# Shaping a nanobody against a helical surface

The nanobody covered a mostly helical surface, where aromatic and aliphatic side chains lay among charged ones and short loops formed the edges. That surface belonged to coiled-coil-helix-coiled-coil-helix domain-containing protein 7 from Plakobranchidae, possibly a single domain of it. Every structure and outcome here was computed, and none came from a binding measurement.

Target sequence: MADDKQKHRFCDNQHKKSAYEAAMHFKNPCVKEHQMTMQCLDETGYDRAQCDKFYENYRNCKKFWSWITAERKRKGIKPHLPDPDDREAVKQEYIHLMHQT

Starting nanobody: QVQLQESGGGLVQAGGSLTLSCAVSGLTFSLFAMGWFRQAPGKEREFVAAISSSGGNTYYTDSVKGRFTISRDNAKNTVFLQMNSLKPEDTAVYYCAARLDLDFDPDDLELFEFYWGQGTQVTVSS

Structure prediction before any mutation:
Amino acid sequence: MADDKQKHRFCDNQHKKSAYEAAMHFKNPCVKEHQMTMQCLDETGYDRAQCDKFYENYRNCKKFWSWITAERKRKGIKPHLPDPDDREAVKQEYIHLMHQT
Amino acid sequence: QVQLQESGGGLVQAGGSLTLSCAVSGLTFSLFAMGWFRQAPGKEREFVAAISSSGGNTYYTDSVKGRFTISRDNAKNTVFLQMNSLKPEDTAVYYCAARLDLDFDPDDLELFEFYWGQGTQVTVSS
Repeated sequence: MADDKQKHRFCDNQHKKSAYEAAMHFKNPCVKEHQMTMQCLDETGYDRAQCDKFYENYRNCKKFWSWITAERKRKGIKPHLPDPDDREAVKQEYIHLMHQT
Repeated sequence: QVQLQESGGGLVQAGGSLTLSCAVSGLTFSLFAMGWFRQAPGKEREFVAAISSSGGNTYYTDSVKGRFTISRDNAKNTVFLQMNSLKPEDTAVYYCAARLDLDFDPDDLELFEFYWGQGTQVTVSS
């Protein structure tokens, strides 16, 4: 009884925002890295030079997952971009592959 | 609050011209690469043109090269798409998009994910 009432009120507004944020994370494995870069820019008055490490981290994140997505597409593994719950395991798999090269 | 607002769409005859504008607020425009995408009825959204944050690099899909020109005015926080020699197949909703400029790499055009306008309709009649 109490769970249903809490769930109902929780759904009206938070599900809409949560659904949007979940869709963003579903499509982009680097949302946190982007947010960290934007936070640095906000804190430094948009001084890119002071945020170079965050830019590099975000770029590297996007390159890494683009490589993984391309490899999974080549191998016929779906989904090409892993679902969020699978990403840590797939990340560790591909980190090992980079070290073997 | 980041906002991208397209304008300049409309109905035009084949061979005609239109200039699209996109006014950007809520971000430091000079740090962002800008792009134009379009979506025709029943088709997937496709890339049209992109421009680096400084304006020094531009990229176009093959079907618009020589007809469309992307430009930007960083003092006005505005990106433009000059469309000349318009064809019926250019009919679509045109979307403005922004992303952080990561030393602009043309192979990463899919990085336009976070900041999109609502679109402006362009209709080219024969």

Residues were numbered sequentially along each chain, without an antibody numbering scheme. Substitutions were always in the binder, and each design was compared with the template, the best design up to that point.

## The CDR3 and CDR1 contacts

The first design was L102->S in CDR3. The leucine had packed against target Y55, Y58 and R59, with a backbone hydrogen bond to R59. This design was predicted to bind more weakly, and no reliable pose emerged. A small polar serine probably covered the tyrosines poorly.

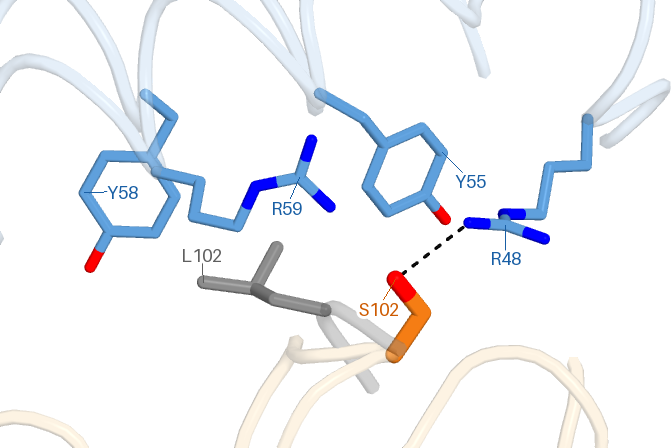
L102->S beside target Y55, Y58 and R59, with the old side chain in gray, the new one in orange and target residues in blue. Each close-up shows one of several predicted models, with close polar atoms joined by dashes; some don't hold up in repeat predictions, and the text doesn't count them.

E113->D shortened a CDR3 side chain that had touched and hydrogen-bonded to target N28 and formed a salt bridge with K62. The result was a better predicted binder and became the template. Aspartate kept the salt bridge but lost N28, so the contacts did not explain the gain.

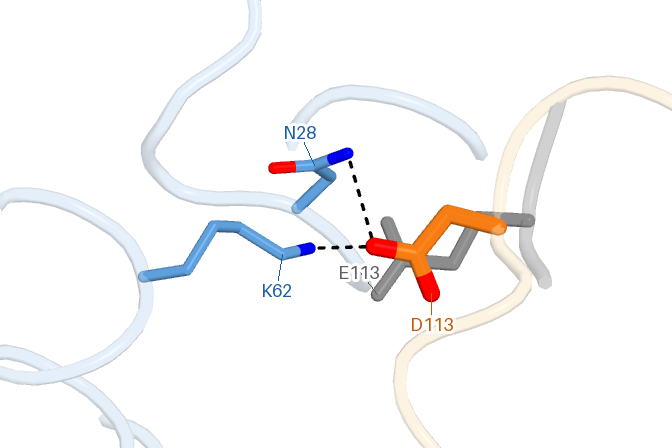
E113->D with target N28 and K62.

In CDR1, T28->K replaced a threonine resting on target Y46. It was expected to help and was carried forward. Lysine touched the same tyrosine, and its longer hydrocarbon stem may have suited the ring better.

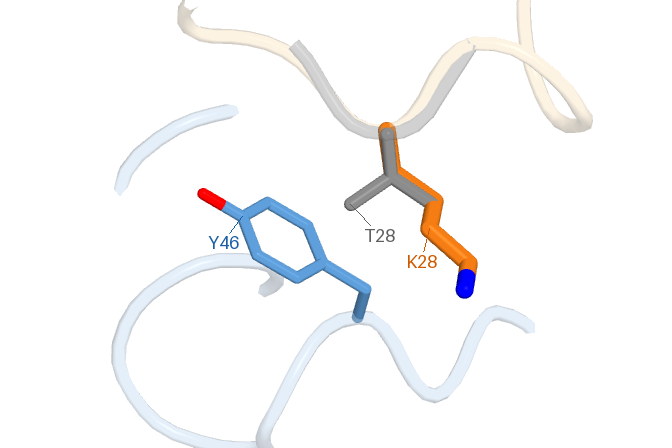
T28->K beside target Y46, with the old binder laid onto the new pose.

K28->R/L100->F/L102->I altered the residues lying against target Y46, against T37 and M38, and against Y55 and Y58, respectively. The combination was far inferior by the score and could not be placed with confidence. No single substitution could be blamed.

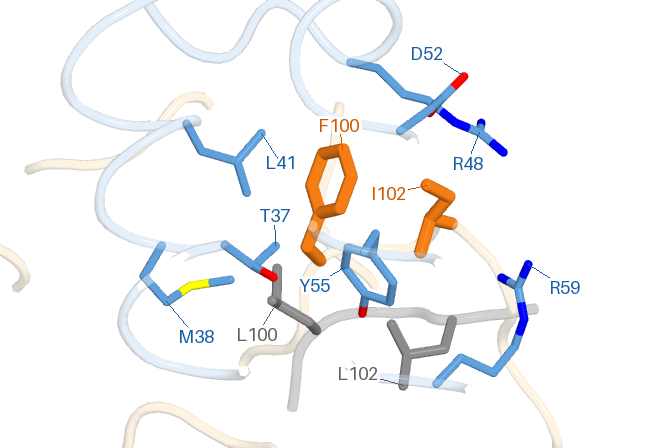
L100->F and L102->I near target T37, M38, Y55 and R59.

## CDR3 over the central helices

L100->D put an acid where leucine had packed on target T37 and M38. Predicted binding was much weaker, with no dependable pose. Burying a carboxylate against methionine would probably cost hydration and return little.

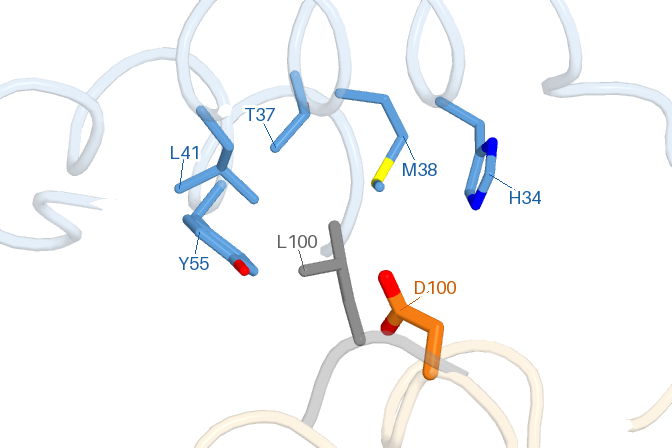
L100->D among target H34, T37, M38 and L41.

D103->L replaced the aspartate that formed a salt bridge with target R48. This was a much poorer predicted binder, and its placement was uncertain. Leucine could not pair with arginine, which suggested that the negative charge mattered.

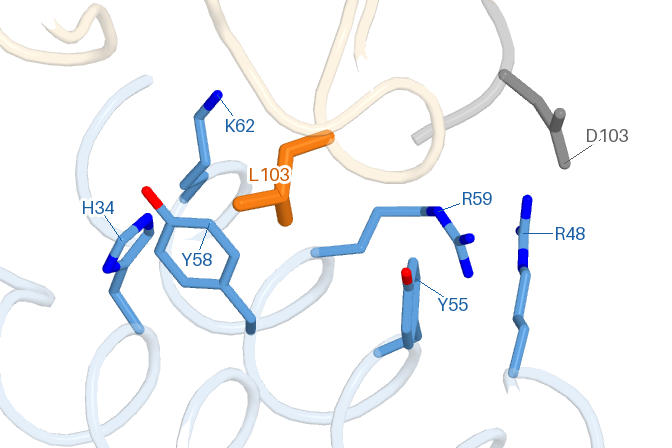
D103->L near target R48 and R59, with the variant laid onto the earlier pose.

Next came L102->G/F114->Y/Y115->V. Binder L102 had covered target Y55 and Y58, F114 had made a backbone hydrogen bond to Y20, and Y115 had touched Y20 and H34. Together the substitutions were expected to hurt greatly, and no convincing complex formed. Lost packing and a looser loop were both plausible causes.

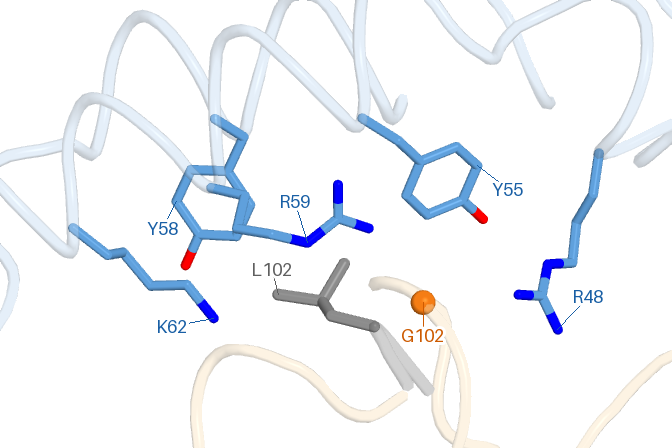
L102->G with target Y55, Y58 and R59.

## CDR1 and the patch around target L41

L31->H exchanged a leucine that lay against target L41 and Y46. The design was inferior by the score. Histidine stayed on Y46 and hydrogen-bonded to its backbone, but left L41, which binder L100 now reached. The new bond apparently did not repay the loss of leucine's nonpolar fit.

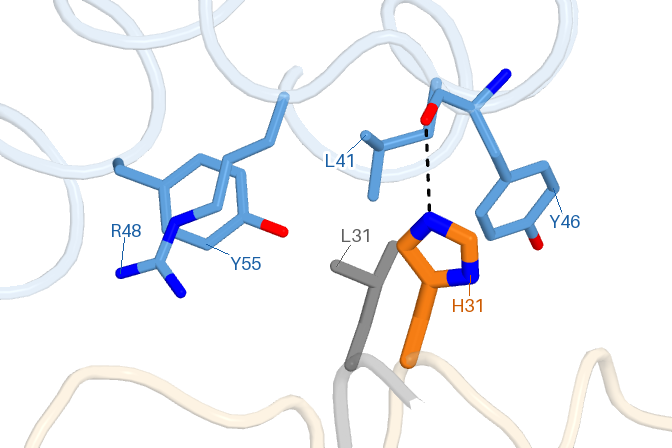
L31->H between target L41 and Y46.

In L100->F/L102->G/D113->V, the first leucine had touched target T37 and M38, the second Y55 and Y58, and the aspartate had bonded to Y58 and K62. The design was predicted to bind more weakly. In a shifted pose, F100 spread across H34, T37, M38, L41, Y55 and Y58, while G102 made no lasting contact and V113 only grazed M24 and N28. Binder D101 gained salt bridges to R59 and K62, and L31 lost L41. A ring could evidently fit at 100, but the gains seemed not to offset the losses.

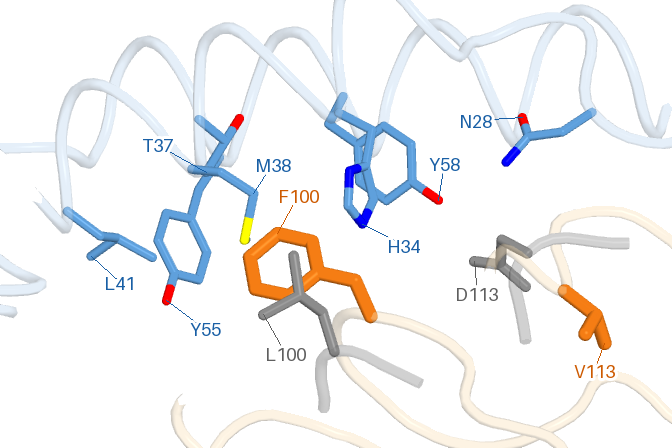
L100->F and D113->V with target N28, H34, M38, L41 and Y58.

L100->R placed a long cation where leucine met target T37 and M38. It was far inferior by the score and yielded no trustworthy pose. With both charges faring badly, this site appeared to need a nonpolar side chain.

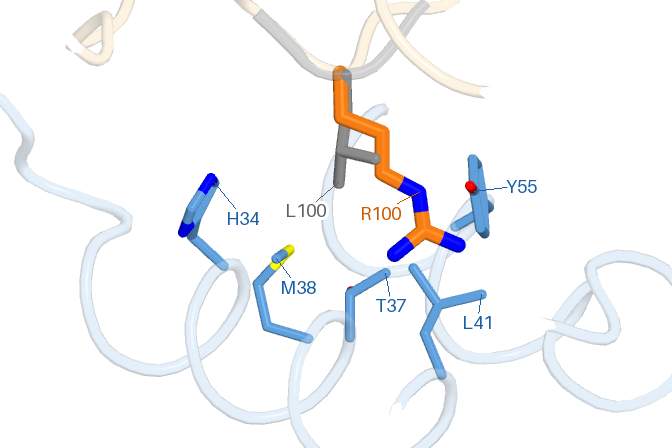
L100->R near target T37, M38 and L41, with the variant laid onto the earlier pose.

## CDR3 around target K62

R99->S/L100->I/D113->E involved an arginine close to the like-charged target K62, the leucine on T37 and M38, and the aspartate bonded to Y58 and K62. This design was predicted to bind much more tightly and became the template.

The pose shifted. S99 had no steady contact, and I100 added target H34 and Y55 to its packing. E113 hydrogen-bonded to H25, N28 and, through a backbone contact, Y58, and lay against H25 and H34. Binder L102 gained a backbone hydrogen bond to K62 and framework R45 reached Y20, while L31 lost L41 and Y115 lost H34. Relief of charge repulsion may have allowed the new arrangement, but no substitution was tested alone in this template.

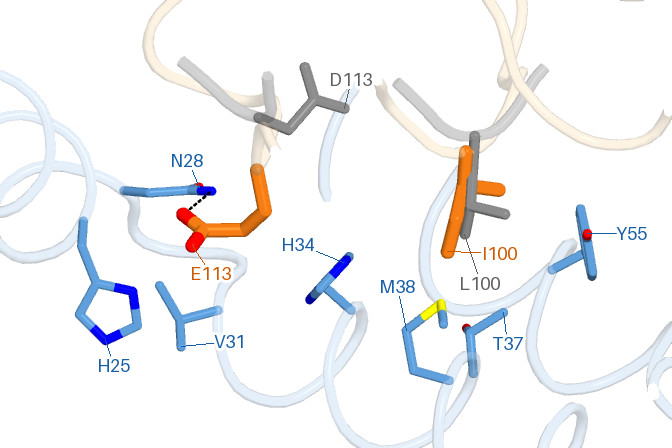
L100->I and D113->E with target H25, N28, H34, M38 and Y55.

F32->L/L111->R/F112->L touched both loops. Binder F32 had packed on target M38 and Y46, and F112 on K62. L111 had nestled among P29, K62, W65, S66 and L81, with a backbone hydrogen bond to Y58. The outcome was a far poorer predicted binder without a credible pose. Charge in the L111 pocket was one possible cause, and the loss of the rings another.

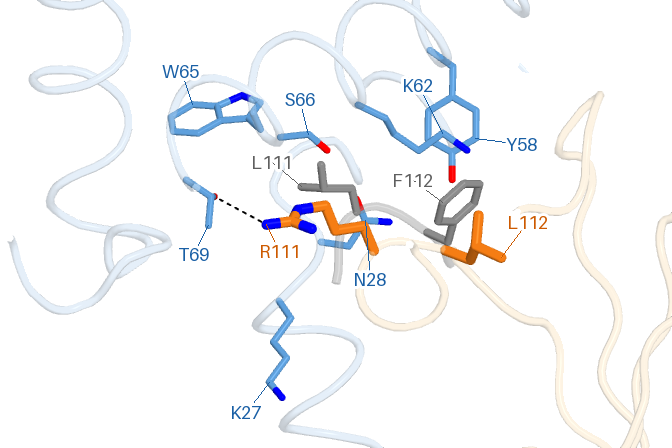
L111->R and F112->L near target Y58, K62, W65 and S66.

## The end of CDR3

Y115->K replaced a tyrosine that now only brushed target M38. Even so, it was expected to hurt badly, and the binder found no clear position. So faint a contact did not explain this, though the ring may have supported the loop.

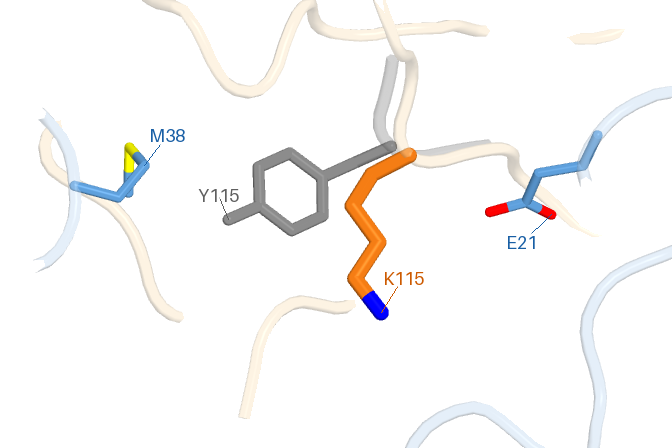
Y115->K near target E21 and M38, with the variant laid onto the earlier pose.

Its neighbor, changed in F114->L, had made only glancing contact with target E21. Binding was predicted to be much weaker, and the pose was unresolved. This ring too may have mattered for the binder's own shape.

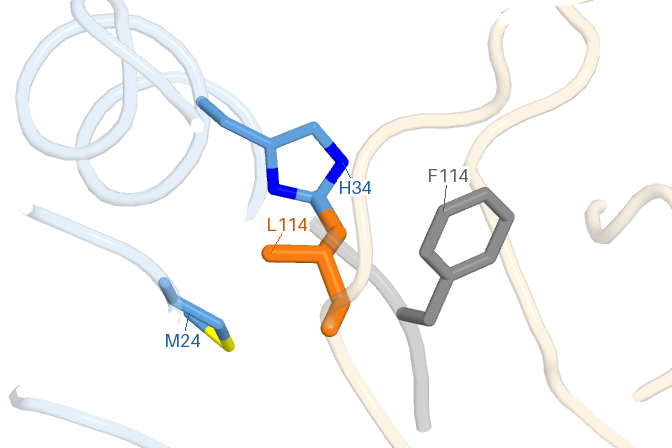
F114->L with target M24 and H34.

## The sites beside target W65 and Y46

L111->N put an amide in place of the leucine enclosed by target P29, K62, W65, S66 and L81. The design ranked far inferior by the score and lacked a reliable pose. Asparagine is close to leucine in size, so polarity in a largely nonpolar pocket was the likely problem.

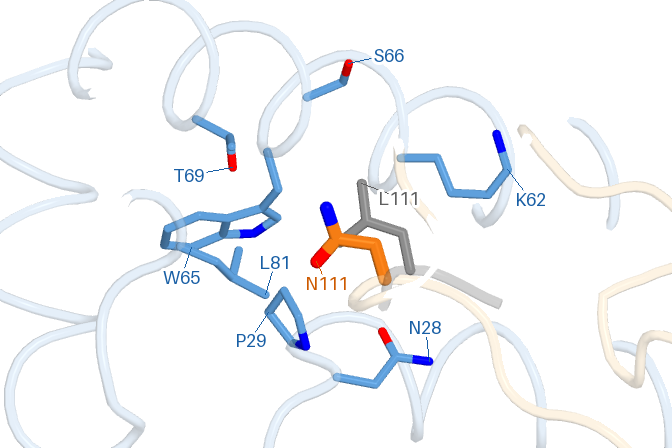
L111->N among target P29, W65 and L81, with the variant laid onto the earlier pose.

F32->R exchanged the CDR1 ring lying on target M38 and Y46. It gave a much poorer predicted binder whose placement was doubtful. A flexible, charged side chain presumably could not match phenylalanine's packing.

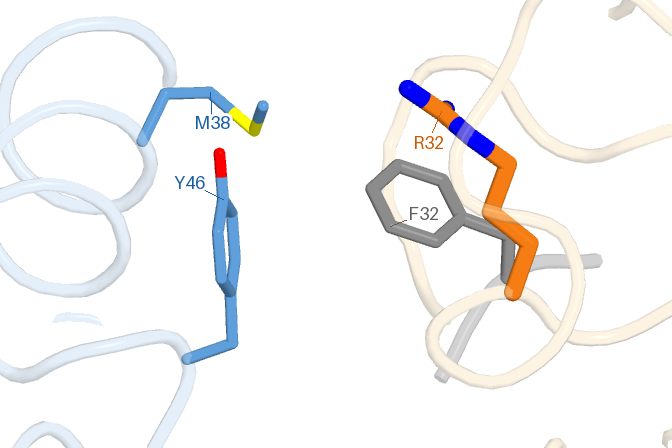
F32->R beside target M38 and Y46.

F32->R/L102->P/L111->Y combined that substitution with changes to the leucine on target Y55, Y58, R59 and K62 and the leucine beside W65. Predicted binding was again far weaker, with no settled pose. Since F32->R had already hurt alone, little could be learned about proline or tyrosine.

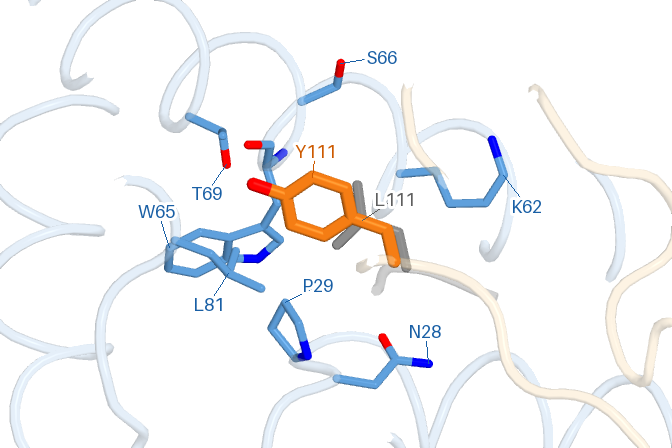
L111->Y among target P29, W65 and L81, with the variant laid onto the earlier pose.

## CDR3 against target Y58 and H25

L102->V trimmed the leucine that packed on target Y55, Y58, R59 and K62. The design was superior by the score and became the template. Valine no longer packed on K62, but kept the other contacts and the backbone hydrogen bond to it. Binder I100 gained L41 and D103 packed on R59, while E113 lost its bond to Y58. Unlike serine, valine stayed nonpolar, and its compactness may have let neighboring residues settle closer.

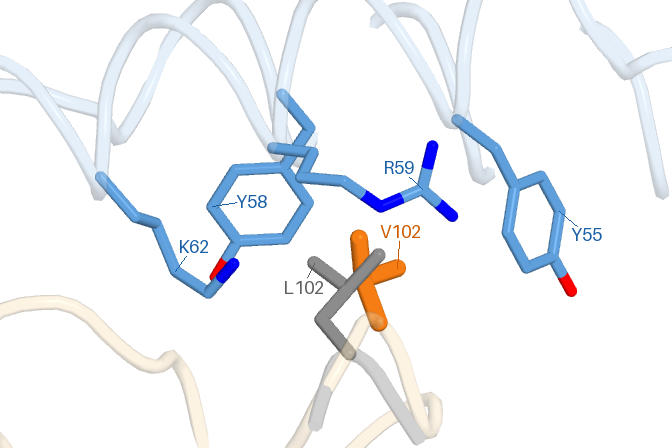
L102->V with target Y55, Y58, R59 and K62.

E113->V replaced the glutamate that hydrogen-bonded to target H25 and N28 and lay against H25 and H34. It was predicted to bind much more weakly. The pose moved, leaving valine with only a backbone hydrogen bond to N28. Binder L31 regained L41, and R45 and S99 bonded to Y20 and Y58, but F32 lost Y46, I100 lost L41 and E110 lost L81. Polar side-chain bonds at 113 probably helped hold the pose.

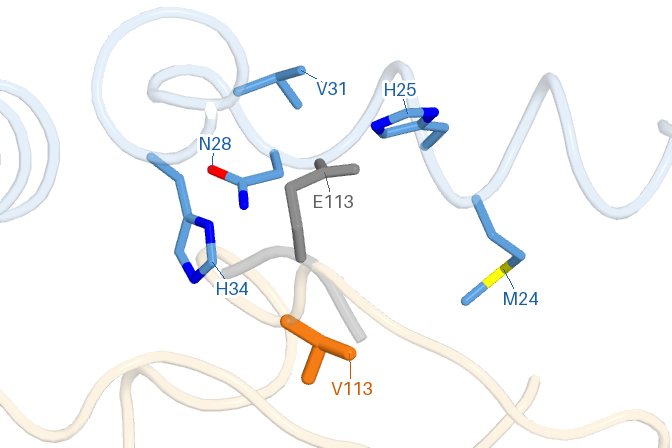
E113->V with target H25, N28 and H34.

## What the target favored

The best design carried T28->K/R99->S/L100->I/L102->V, with position 113 back at glutamate. It was a far better predicted binder than the start, and its interface was modelled with confidence.

Final nanobody: QVQLQESGGGLVQAGGSLTLSCAVSGLKFSLFAMGWFRQAPGKEREFVAAISSSGGNTYYTDSVKGRFTISRDNAKNTVFLQMNSLKPEDTAVYYCAASIDVDFDPDDLELFEFYWGQGTQVTVSS

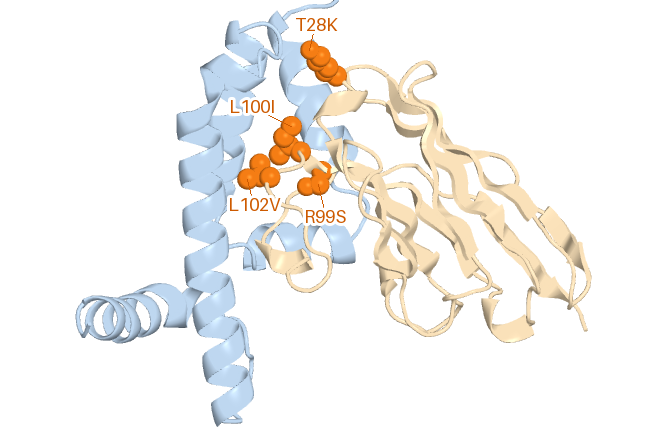
The final complex, with the target in pale blue, the binder in pale orange and side chains that differ from the start as orange spheres.

The predictions favored nonpolar binder residues across the middle of the interface: isoleucine or leucine at 100 on target M38, compact valine at 102 on Y55 and Y58, and leucine at 111 beside W65. In CDR1, they favored K28, L31 and F32 around target Y46.

Acidic residues suited the polar margins, with binder D103 pairing with target R59 in the final pose and E113 bonding to H25 and N28. Binder D108 on S66 and E110 on K27 also made polar contacts, but were never varied. Serine at 99, which removed a positive charge near target K62, was favored only as part of a combination.

The predictions argued against charge at 32 or 100, polar side chains at 31, 102 or 111, and nonpolar replacements for the acids at 103 and 113. They also favored keeping the rings of binder F114 and Y115, however little these touched the target.